# Designing a minibinder against an ABM domain-containing protein

The target is an ABM domain-containing protein from Gammaproteobacteria.

Target sequence: MELNTDSGHVTVIIDVSFTESPEVVTAFIRDEQTPFIVNQGGDQLERFEWYLDEDSQSGTLIEAFHSPAAWEILADKVLGSPVNIRFGELFTINNFTVLGALTPKLNEKLQAMNPQIKSYVGGAC

Starting binder: HRRRRRLSLEELLELISQHYFNYLAFVSNAKRRRGPNGRLSDEDEREIRRLAAELRALVEAAEQQ

Co-folded model of the target and the binder:
Amino acid sequence: MELNTDSGHVTVIIDVSFTESPEVVTAFIRDEQTPFIVNQGGDQLERFEWYLDEDSQSGTLIEAFHSPAAWEILADKVLGSPVNIRFGELFTINNFTVLGALTPKLNEKLQAMNPQIKSYVGGAC
Amino acid sequence: HRRRRRLSLEELLELISQHYFNYLAFVSNAKRRRGPNGRLSDEDEREIRRLAAELRALVEAAEQQ
Repeated sequence: MELNTDSGHVTVIIDVSFTESPEVVTAFIRDEQTPFIVNQGGDQLERFEWYLDEDSQSGTLIEAFHSPAAWEILADKVLGSPVNIRFGELFTINNFTVLGALTPKLNEKLQAMNPQIKSYVGGAC
Repeated sequence: HRRRRRLSLEELLELISQHYFNYLAFVSNAKRRRGPNGRLSDEDEREIRRLAAELRALVEAAEQQ
């Protein structure tokens, strides 16, 4: 196992809450958002995973990309879509975390989200 | 910025990306403001609808490029 002192990968972690029923939000996730994002993501997207706590009506979305540019490519394809607008309607975003680097373009745009950005410092692969 | 010329595709994609994150942030902040009864104010509902419509119009303009 080798220490990796530089990783190009980007992970986005979005913590949310919701007021609609778990059935409504699960249907959106499974039937609308995930198929759309996977179809648009192609080789750019490594992970797109949702976890819900139905009792607290909270959740976490994890997105992973090969590079900051890969995320920018996907963003260019999907931002403004009805799916992304519906995401904002159903969920309250309580925390937006970026693990890794951002392109200058995305960094400027994400300032509105007040993200927590954390740089890679090491790991094993 | 008050331009009268048609925007290029690159300019439209830039505006779409910026407007999406502004929309997403506004909606979440509005939901946090609504207090214990969970209702959005009339002002916030109108602004959310305006932001969504503006975003949709930018997407339509970009699709026409």

All structures and binding effects here are computed rather than measured, and they could be mistaken.

1. True or false: Leu24Tyr changes predicted binding very little? In the starting design, Leu24 on the binder's first helix nestles against the target's Phe87, Ile93 and Met113. False; predicted binding deteriorates sharply. The variant has no reliable bound structure, so its contacts are unknown. This greasy patch probably suits leucine better than a larger, rigid ring tipped with a hydroxyl.

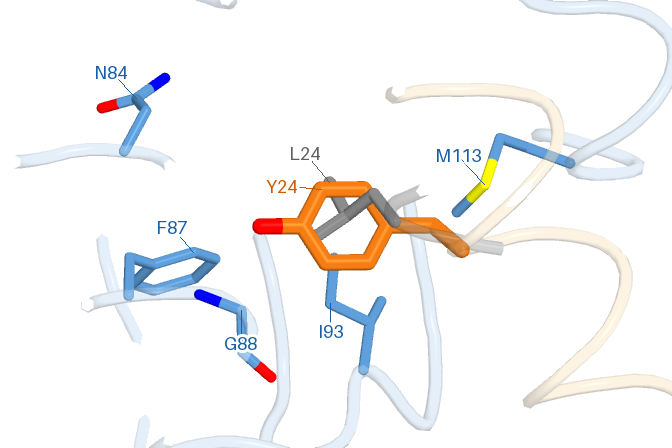
Leu24Tyr by the target's Phe87, Ile93 and Met113, with the old side chain gray, the new one orange and target residues blue. The close-ups each come from a single predicted structure, whose polar contacts are dashed; the text counts only contacts that most of the models share.

2. Are Glu14Gln, Gln18Trp, Ala25Leu and Lys31Gln a good idea or a bad one? The binder's Glu14 forms a salt bridge with the target's Lys109, which Gln18 also touches. Ala25 meets target Ala112, and Lys31 hydrogen-bonds to the target backbone at Gly88, Glu89 and Phe91. A bad idea; predicted binding plunges. The binder cannot be placed with any certainty. Lost charges and added bulk are both plausible causes, but no mutation can be singled out.

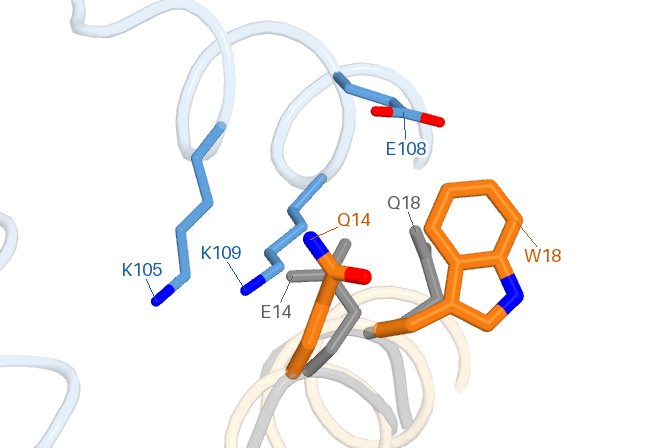
Gln18Trp and Glu14Gln near the target's Lys105, Glu108 and Lys109, with the variant laid onto the earlier design's pose.

3. Is Leu13Arg enhancing, neutral or detrimental? Leu13, on the first helix, only grazes the target's Asp76. Enhancing, by prediction, and this variant becomes the running best. Arginine reaches far enough to rest against Asp76. No salt bridge appears, but a positive side chain is probably a better neighbour for that acid than a hydrocarbon.

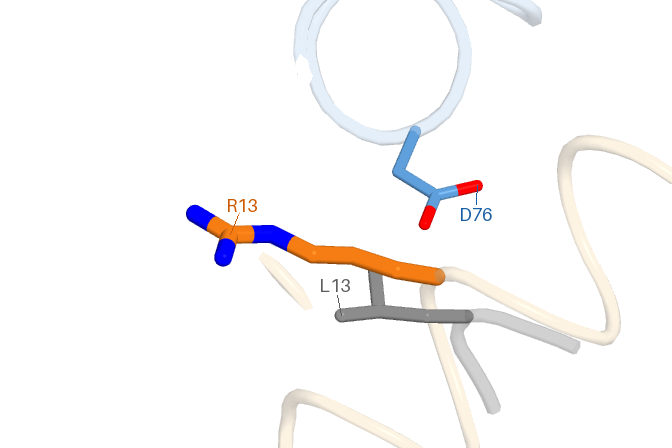
Leu13Arg beside the target's Asp76.

4. Is the target predicted to be bound less tightly after Ile16Thr and Lys31Ala? Ile16 brushes the target's Leu79 and Gly80, while Lys31 makes its backbone hydrogen bonds and leans on target Thr92. Yes, the predicted hold is weaker. Thr16 remains peripheral, and Ala31 touches Thr92 but cannot keep the hydrogen bonds. A salt bridge from binder Glu10 to target Lys105 also disappears. Shortening residue 31 is the likelier cause, though it is not tested alone.

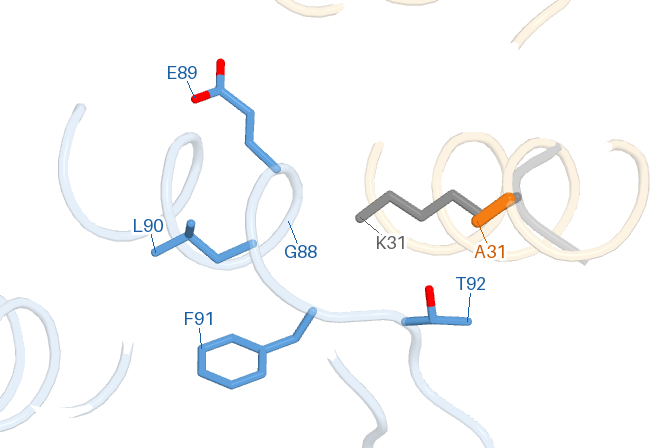
Lys31Ala beside the target's Gly88 through Thr92.

5. Where does Tyr23Trp land relative to the running best? The binder's Tyr23 lies against the target's Ile85 and hydrogen-bonds to its backbone. Above it in predicted affinity, so Trp23 is carried forward. Tryptophan gives up that bond but spreads across target Ile85, Gly88 and Glu89, and binder Ala25 gains contact with target Met113. The broader coverage seems to outweigh some losses, as the binder's Glu10, Arg13 and Leu24 slip from target Lys105, Asp76 and Phe87, respectively.

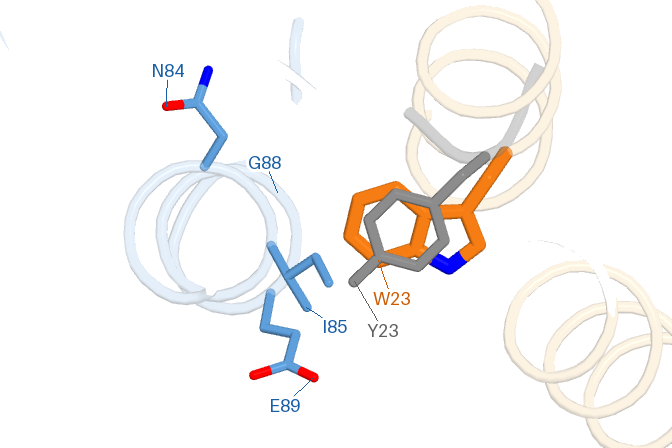
Tyr23Trp with the target's Asn84, Ile85, Gly88 and Glu89.

6. True or false: Gln18His leaves computed binding much as it is? The binder's Gln18 rests against the target's Lys109. True, according to the prediction, and the running best keeps glutamine. Histidine touches the same lysine, and binder Glu14 moves against it too. Two polar side chains of moderate size apparently do this job equally well.

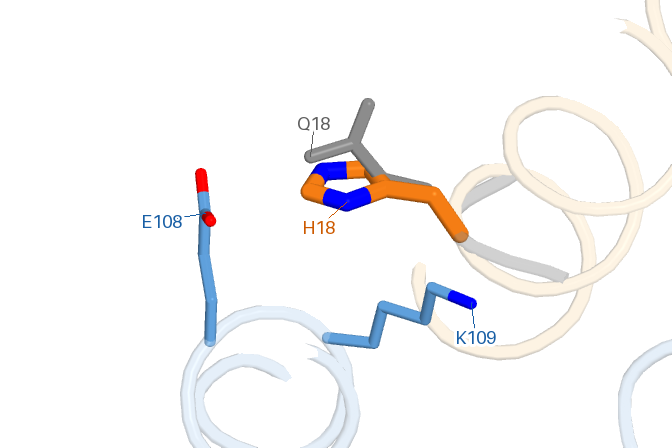
Gln18His near the target's Glu108 and Lys109.

7. What about His1Met, Glu14Asp, Ala25Gly and Gly35Ala: good idea or bad? His1 and Gly35 sit in binder loops with no lasting target contact. Glu14 bridges to the target's Lys105 and Lys109 but lies near its acidic Glu72 and Asp76, and Ala25 touches target Ala112 and Met113. Neither, really; predicted binding holds steady, and none is kept. Asp14 retains the salt bridges and clears Glu72, Gly25 nearly loses contact, and the loop residues stay uninvolved. Small gains and losses may cancel.

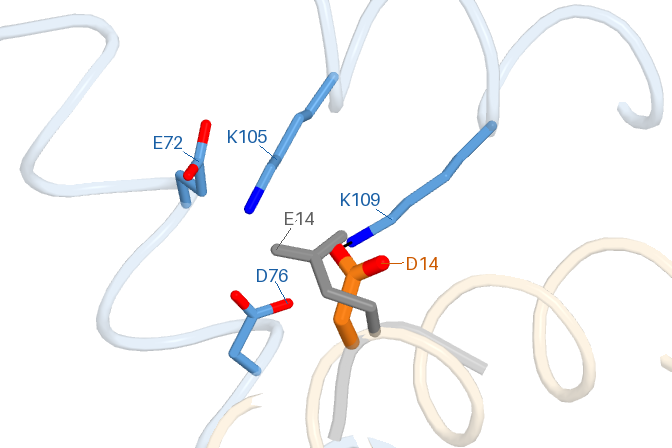
Glu14Asp among the target's Glu72, Asp76, Lys105 and Lys109.

8. How should we classify Arg13Lys, Leu24Ile, Ala25Gly and Leu55Lys together: enhancing, neutral or detrimental? Arg13 now just skims the target's Asp76, Leu24 meets its Ile93 and Met113, and Ala25 its Ala112 and Met113. Leu55, on the binder's second helix, covers target Ile85. Strongly detrimental, the prediction says. Ile24 adds contact with target Phe87 and Gly88, but Lys13, Gly25 and Lys55 make little or none, and binder Lys31 loses its bonds to Gly88 and Glu89. Gly25 was tolerated in the previous variant, so suspicion falls more on the others, including the charge placed beside nonpolar Ile85.

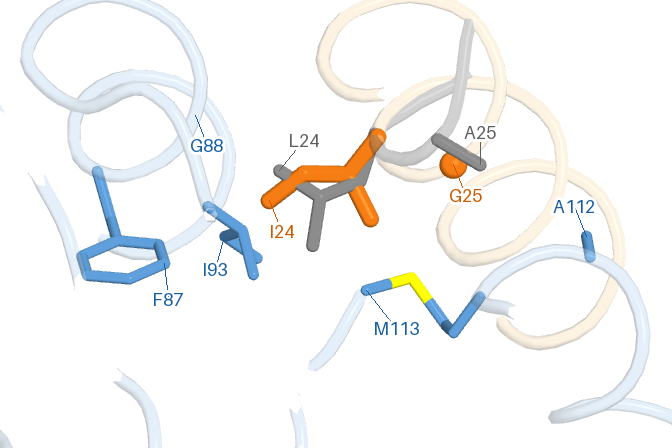
Leu24Ile and Ala25Gly with the target's Phe87, Gly88, Ile93, Ala112 and Met113.

9. Do Lys31Asn and Ala52Lys loosen the predicted hold on the target? Lys31 bonds to the target backbone at Gly88, Glu89 and Phe91, while Ala52 on the second helix has no regular partner. No, the modelled hold is tighter, and both join the running best. Asn31 hydrogen-bonds to target Thr92 instead, and Lys52 forms a salt bridge with target Glu89. Binder Glu10 regains target Lys105, while binder Ser17 loses a hydrogen bond to target Lys109. The pair may work by dividing Lys31's job, with one supplying a hydrogen bond and the other a positive charge near Glu89.

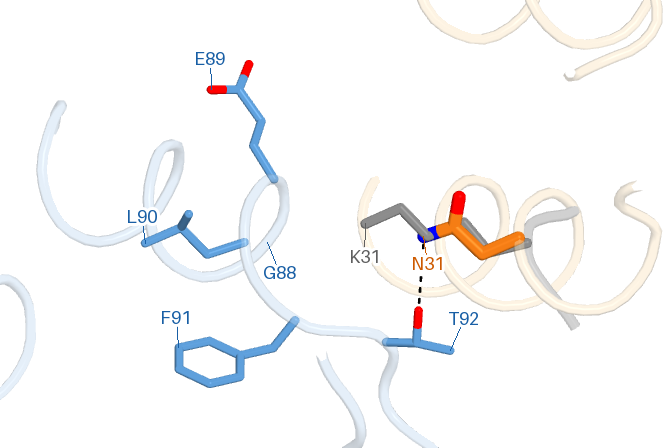
Lys31Asn beside the target's Gly88 through Thr92.

10. Does Leu24Arg land above, below or level with the running best? The binder's Leu24 sits against the target's Ile93 and Met113. Below it in predicted affinity. Arginine keeps those contacts, touches target Gly88 and hydrogen-bonds to the backbone of target Phe91, but binder Ser28 and Arg32 each lose an interaction with Ile93. The new bond probably cannot pay for bringing a charge into a nonpolar patch. Like tyrosine, arginine is also bigger and more polar than leucine.

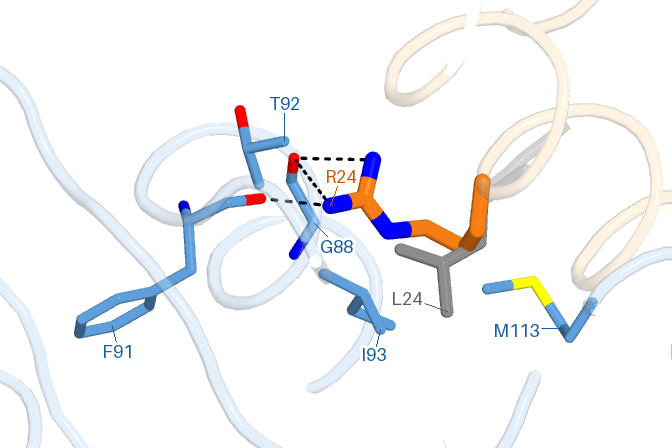
Leu24Arg among the target's Gly88, Phe91, Thr92, Ile93 and Met113.

11. True or false: Gln18Arg, Asn22Met, Ala25Val and Asn31Ser make little difference? Gln18 touches the target's Lys109, Asn22 grazes its Ala112, Ala25 meets Ala112 and Met113, and Asn31 bonds to its Thr92. False; computed binding weakens. Arg18 gains a salt bridge with target Glu108, but binder Glu14 now lies near that same acid and loses target Lys105. Ser31 drops the hydrogen bond, while Met22 and Val25 find no new partners. The lost polar interactions may outweigh the new one.

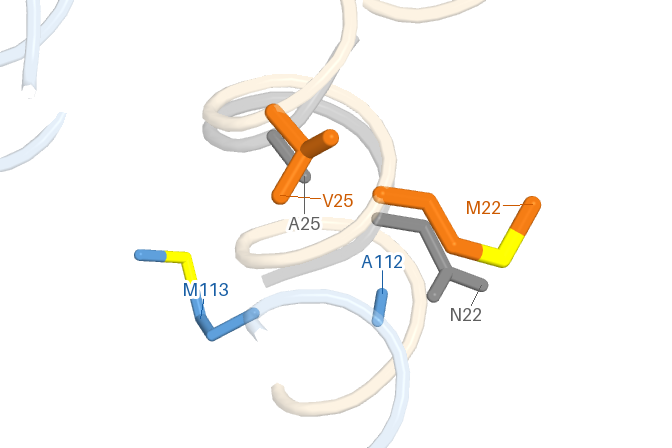
Ala25Val and Asn22Met by the target's Ala112 and Met113.

12. Good idea or bad: Glu14Arg, Gln18Ser, Tyr20His and Val59Phe? Glu14 pairs with the target's Lys105 and Lys109, and Gln18 touches the latter. Tyr20 lies against target Leu79 and Asn84, bonding to the Asn84 backbone, and Val59 on the second helix meets target Gly80. Bad; predicted binding drops steeply. Arg14 and Ser18 hardly reach Lys109, His20 bonds to the Gly80 backbone instead, and Phe59 spreads over target Leu79, Gly80 and Ser81. Reversing the charge that faces the lysines is a likely culprit, though the other mutations may contribute.

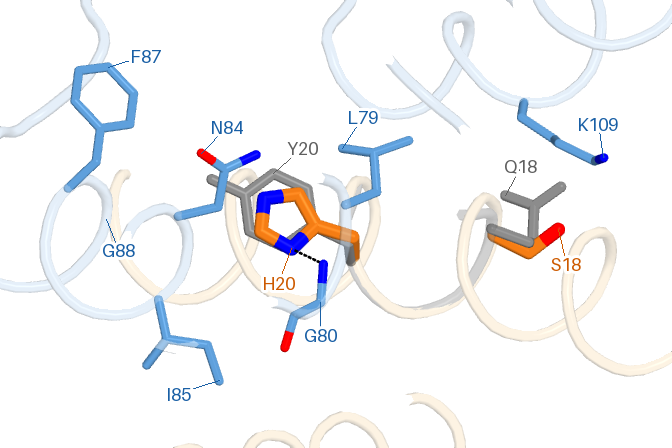
Tyr20His and Gln18Ser with the target's Leu79, Gly80, Asn84 and Lys109.

13. Is Glu14Asp on its own enhancing, neutral or detrimental? The binder's Glu14 bridges to the target's Lys105 and Lys109, close to its Glu72 and Asp76. Neutral in the prediction, so the running best stands. The shorter acid keeps Lys109, loses Lys105 and escapes Glu72, while binder Ser17 recovers its hydrogen bond to Lys109. Negative charge seems to matter more here than reach.

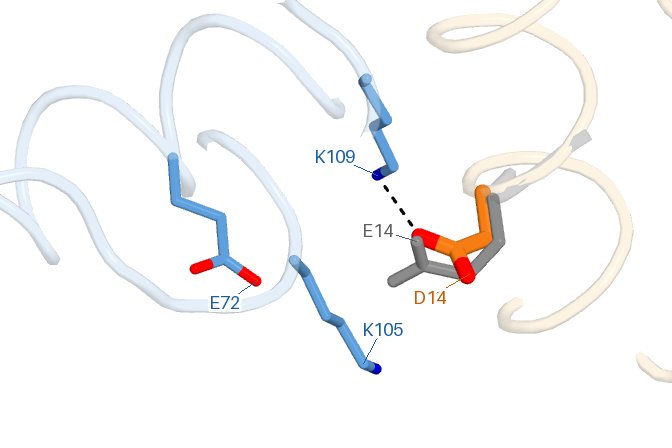
Glu14Asp with the target's Glu72, Lys105 and Lys109.

14. Will modelled binding be looser after Glu14Ala, Ile16Val, Arg32Glu and Leu55Arg? Glu14 holds the target's lysines, and Ile16 skims its Leu79 and Gly80. Arg32 hydrogen-bonds to target Asn94 and the backbone of Ile93, and Leu55 covers target Ile85. Yes, it is predicted to be far looser. No trustworthy complex emerges, so the reasons are guesses. The variant removes the acid at 14, reverses the charge at 32 and again puts a charge beside Ile85, any of which could be costly.

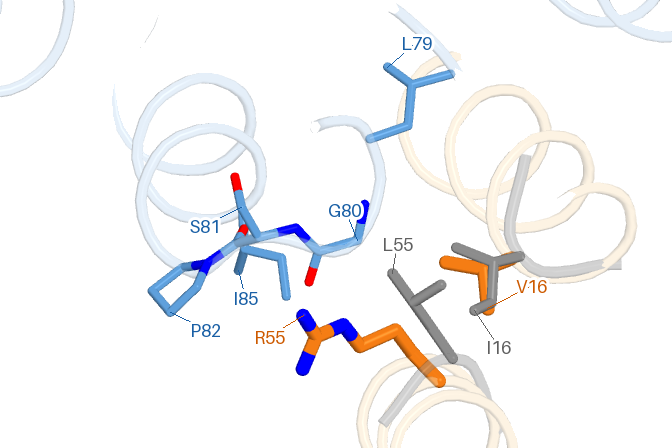
Leu55Arg and Ile16Val near the target's Leu79, Gly80 and Ile85, with the variant laid onto the earlier design's pose.

15. Where do Glu14Asp, Ser17Ala, Arg32Lys and Leu55Ile land against the running best? Glu14 pairs with the target's Lys105 and Lys109, Ser17 touches Lys109, Arg32 bonds to target Ile93 and Asn94, and Leu55 meets target Ile85. Above it in computed affinity, and all four are carried forward. Asp14 bridges to both lysines with no target acid close by, and Ala17 still touches Lys109. Lys32 keeps the Ile93 bond and trades Asn94 for contact with target Thr92. Ile55 stays on Ile85, joined by binder Tyr20. Since Glu14Asp alone was neutral, the gain probably needs at least one of the other mutations.

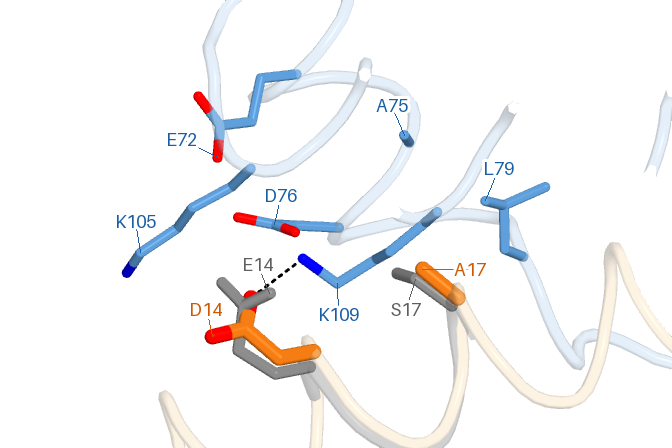
Glu14Asp and Ser17Ala near the target's Glu72, Asp76, Lys105 and Lys109.

16. True or false: Glu10Leu and Trp23Tyr change predicted binding very little? The binder's Glu10 forms a salt bridge with the target's Lys105, and Trp23 covers its Ile85, Gly88 and Glu89. True in the model, and neither is adopted. Leu10 loses touch with the target, while Tyr23 meets Ile85 and Gly88 and restores the bond to the Ile85 backbone. The contacts do not explain the tie, given tryptophan's earlier advantage. That advantage may depend on the surrounding residues.

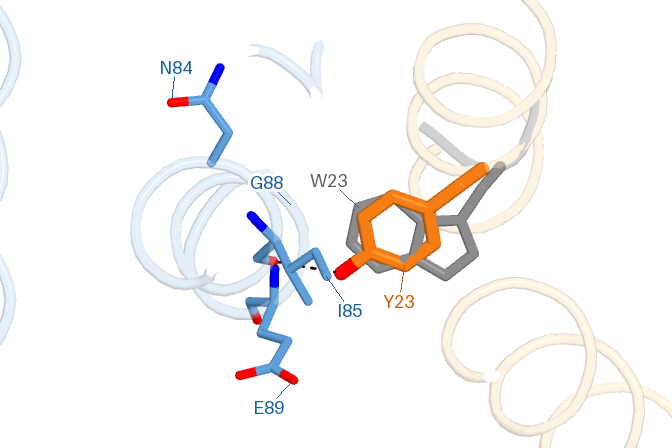
Trp23Tyr with the target's Asn84, Ile85, Gly88 and Glu89.

17. Are Tyr20Asn and Phe21Ile a good or bad idea for predicted binding? Tyr20 lies across the target's Leu79, Asn84 and Ile85, and Phe21 sits among its Leu79, Lys109, Leu110 and Met113. A bad idea; expected affinity falls. Asn20 hydrogen-bonds to target Gly80 and Asn84 but loses Ile85, Ile21 no longer reaches Met113, and binder Leu24 comes off target Ile93. The smaller side chains probably leave nonpolar surface uncovered, and the new bonds do not appear to compensate.

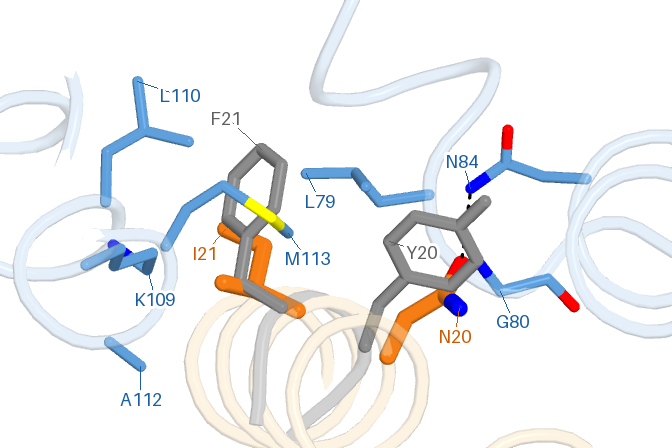
Tyr20Asn and Phe21Ile with the target's Leu79, Gly80, Asn84, Leu110 and Met113.

The best design overall is variant 15, which carries Leu13Arg, Glu14Asp, Ser17Ala, Tyr23Trp, Lys31Asn, Arg32Lys, Ala52Lys and Leu55Ile. It is predicted to bind far better than the starting design, with a confidently modelled interface.

Final binder: HRRRRRLSLEELRDLIAQHYFNWLAFVSNANKRRGPNGRLSDEDEREIRRLKAEIRALVEAAEQQ

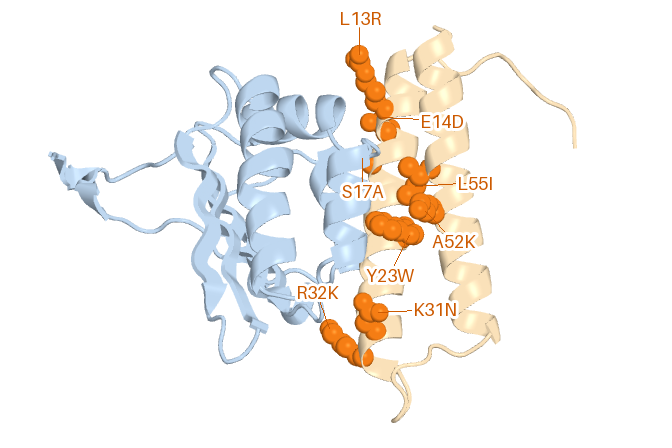
The final complex, with the target pale blue, the binder pale orange and side chains that differ from the start as orange spheres.

So what does this target want? The predictions favor a nonpolar centre on the binder's first helix: aromatic rings at 20 and 21 over the target's Leu79 and its neighbours, leucine at 24 against its Phe87, Ile93 and Met113, and alanine at 25. Position 23 suits tryptophan over target Ile85, though tyrosine can serve. From the second helix, leucine or isoleucine at 55 covers Ile85 too.

Around that centre, they favor matched polar partners. An acid of either length at binder position 14 faces the target's Lys105 and Lys109, and arginine at 13 helps near its Asp76, although that contact comes and goes. Asparagine at 31 bonds to target Thr92, in combination with lysine at 52 for target Glu89. Serine at 28 and a basic residue at 32 hold the target's Ile93 backbone.

The clearest thing to avoid is a large polar or charged residue at binder position 24. Removing the acid at 14, putting a charge at 55, shrinking the rings at 20 and 21, and cutting 31 down to alanine or serine also accompany weaker predicted binding, though each is seen only alongside other mutations.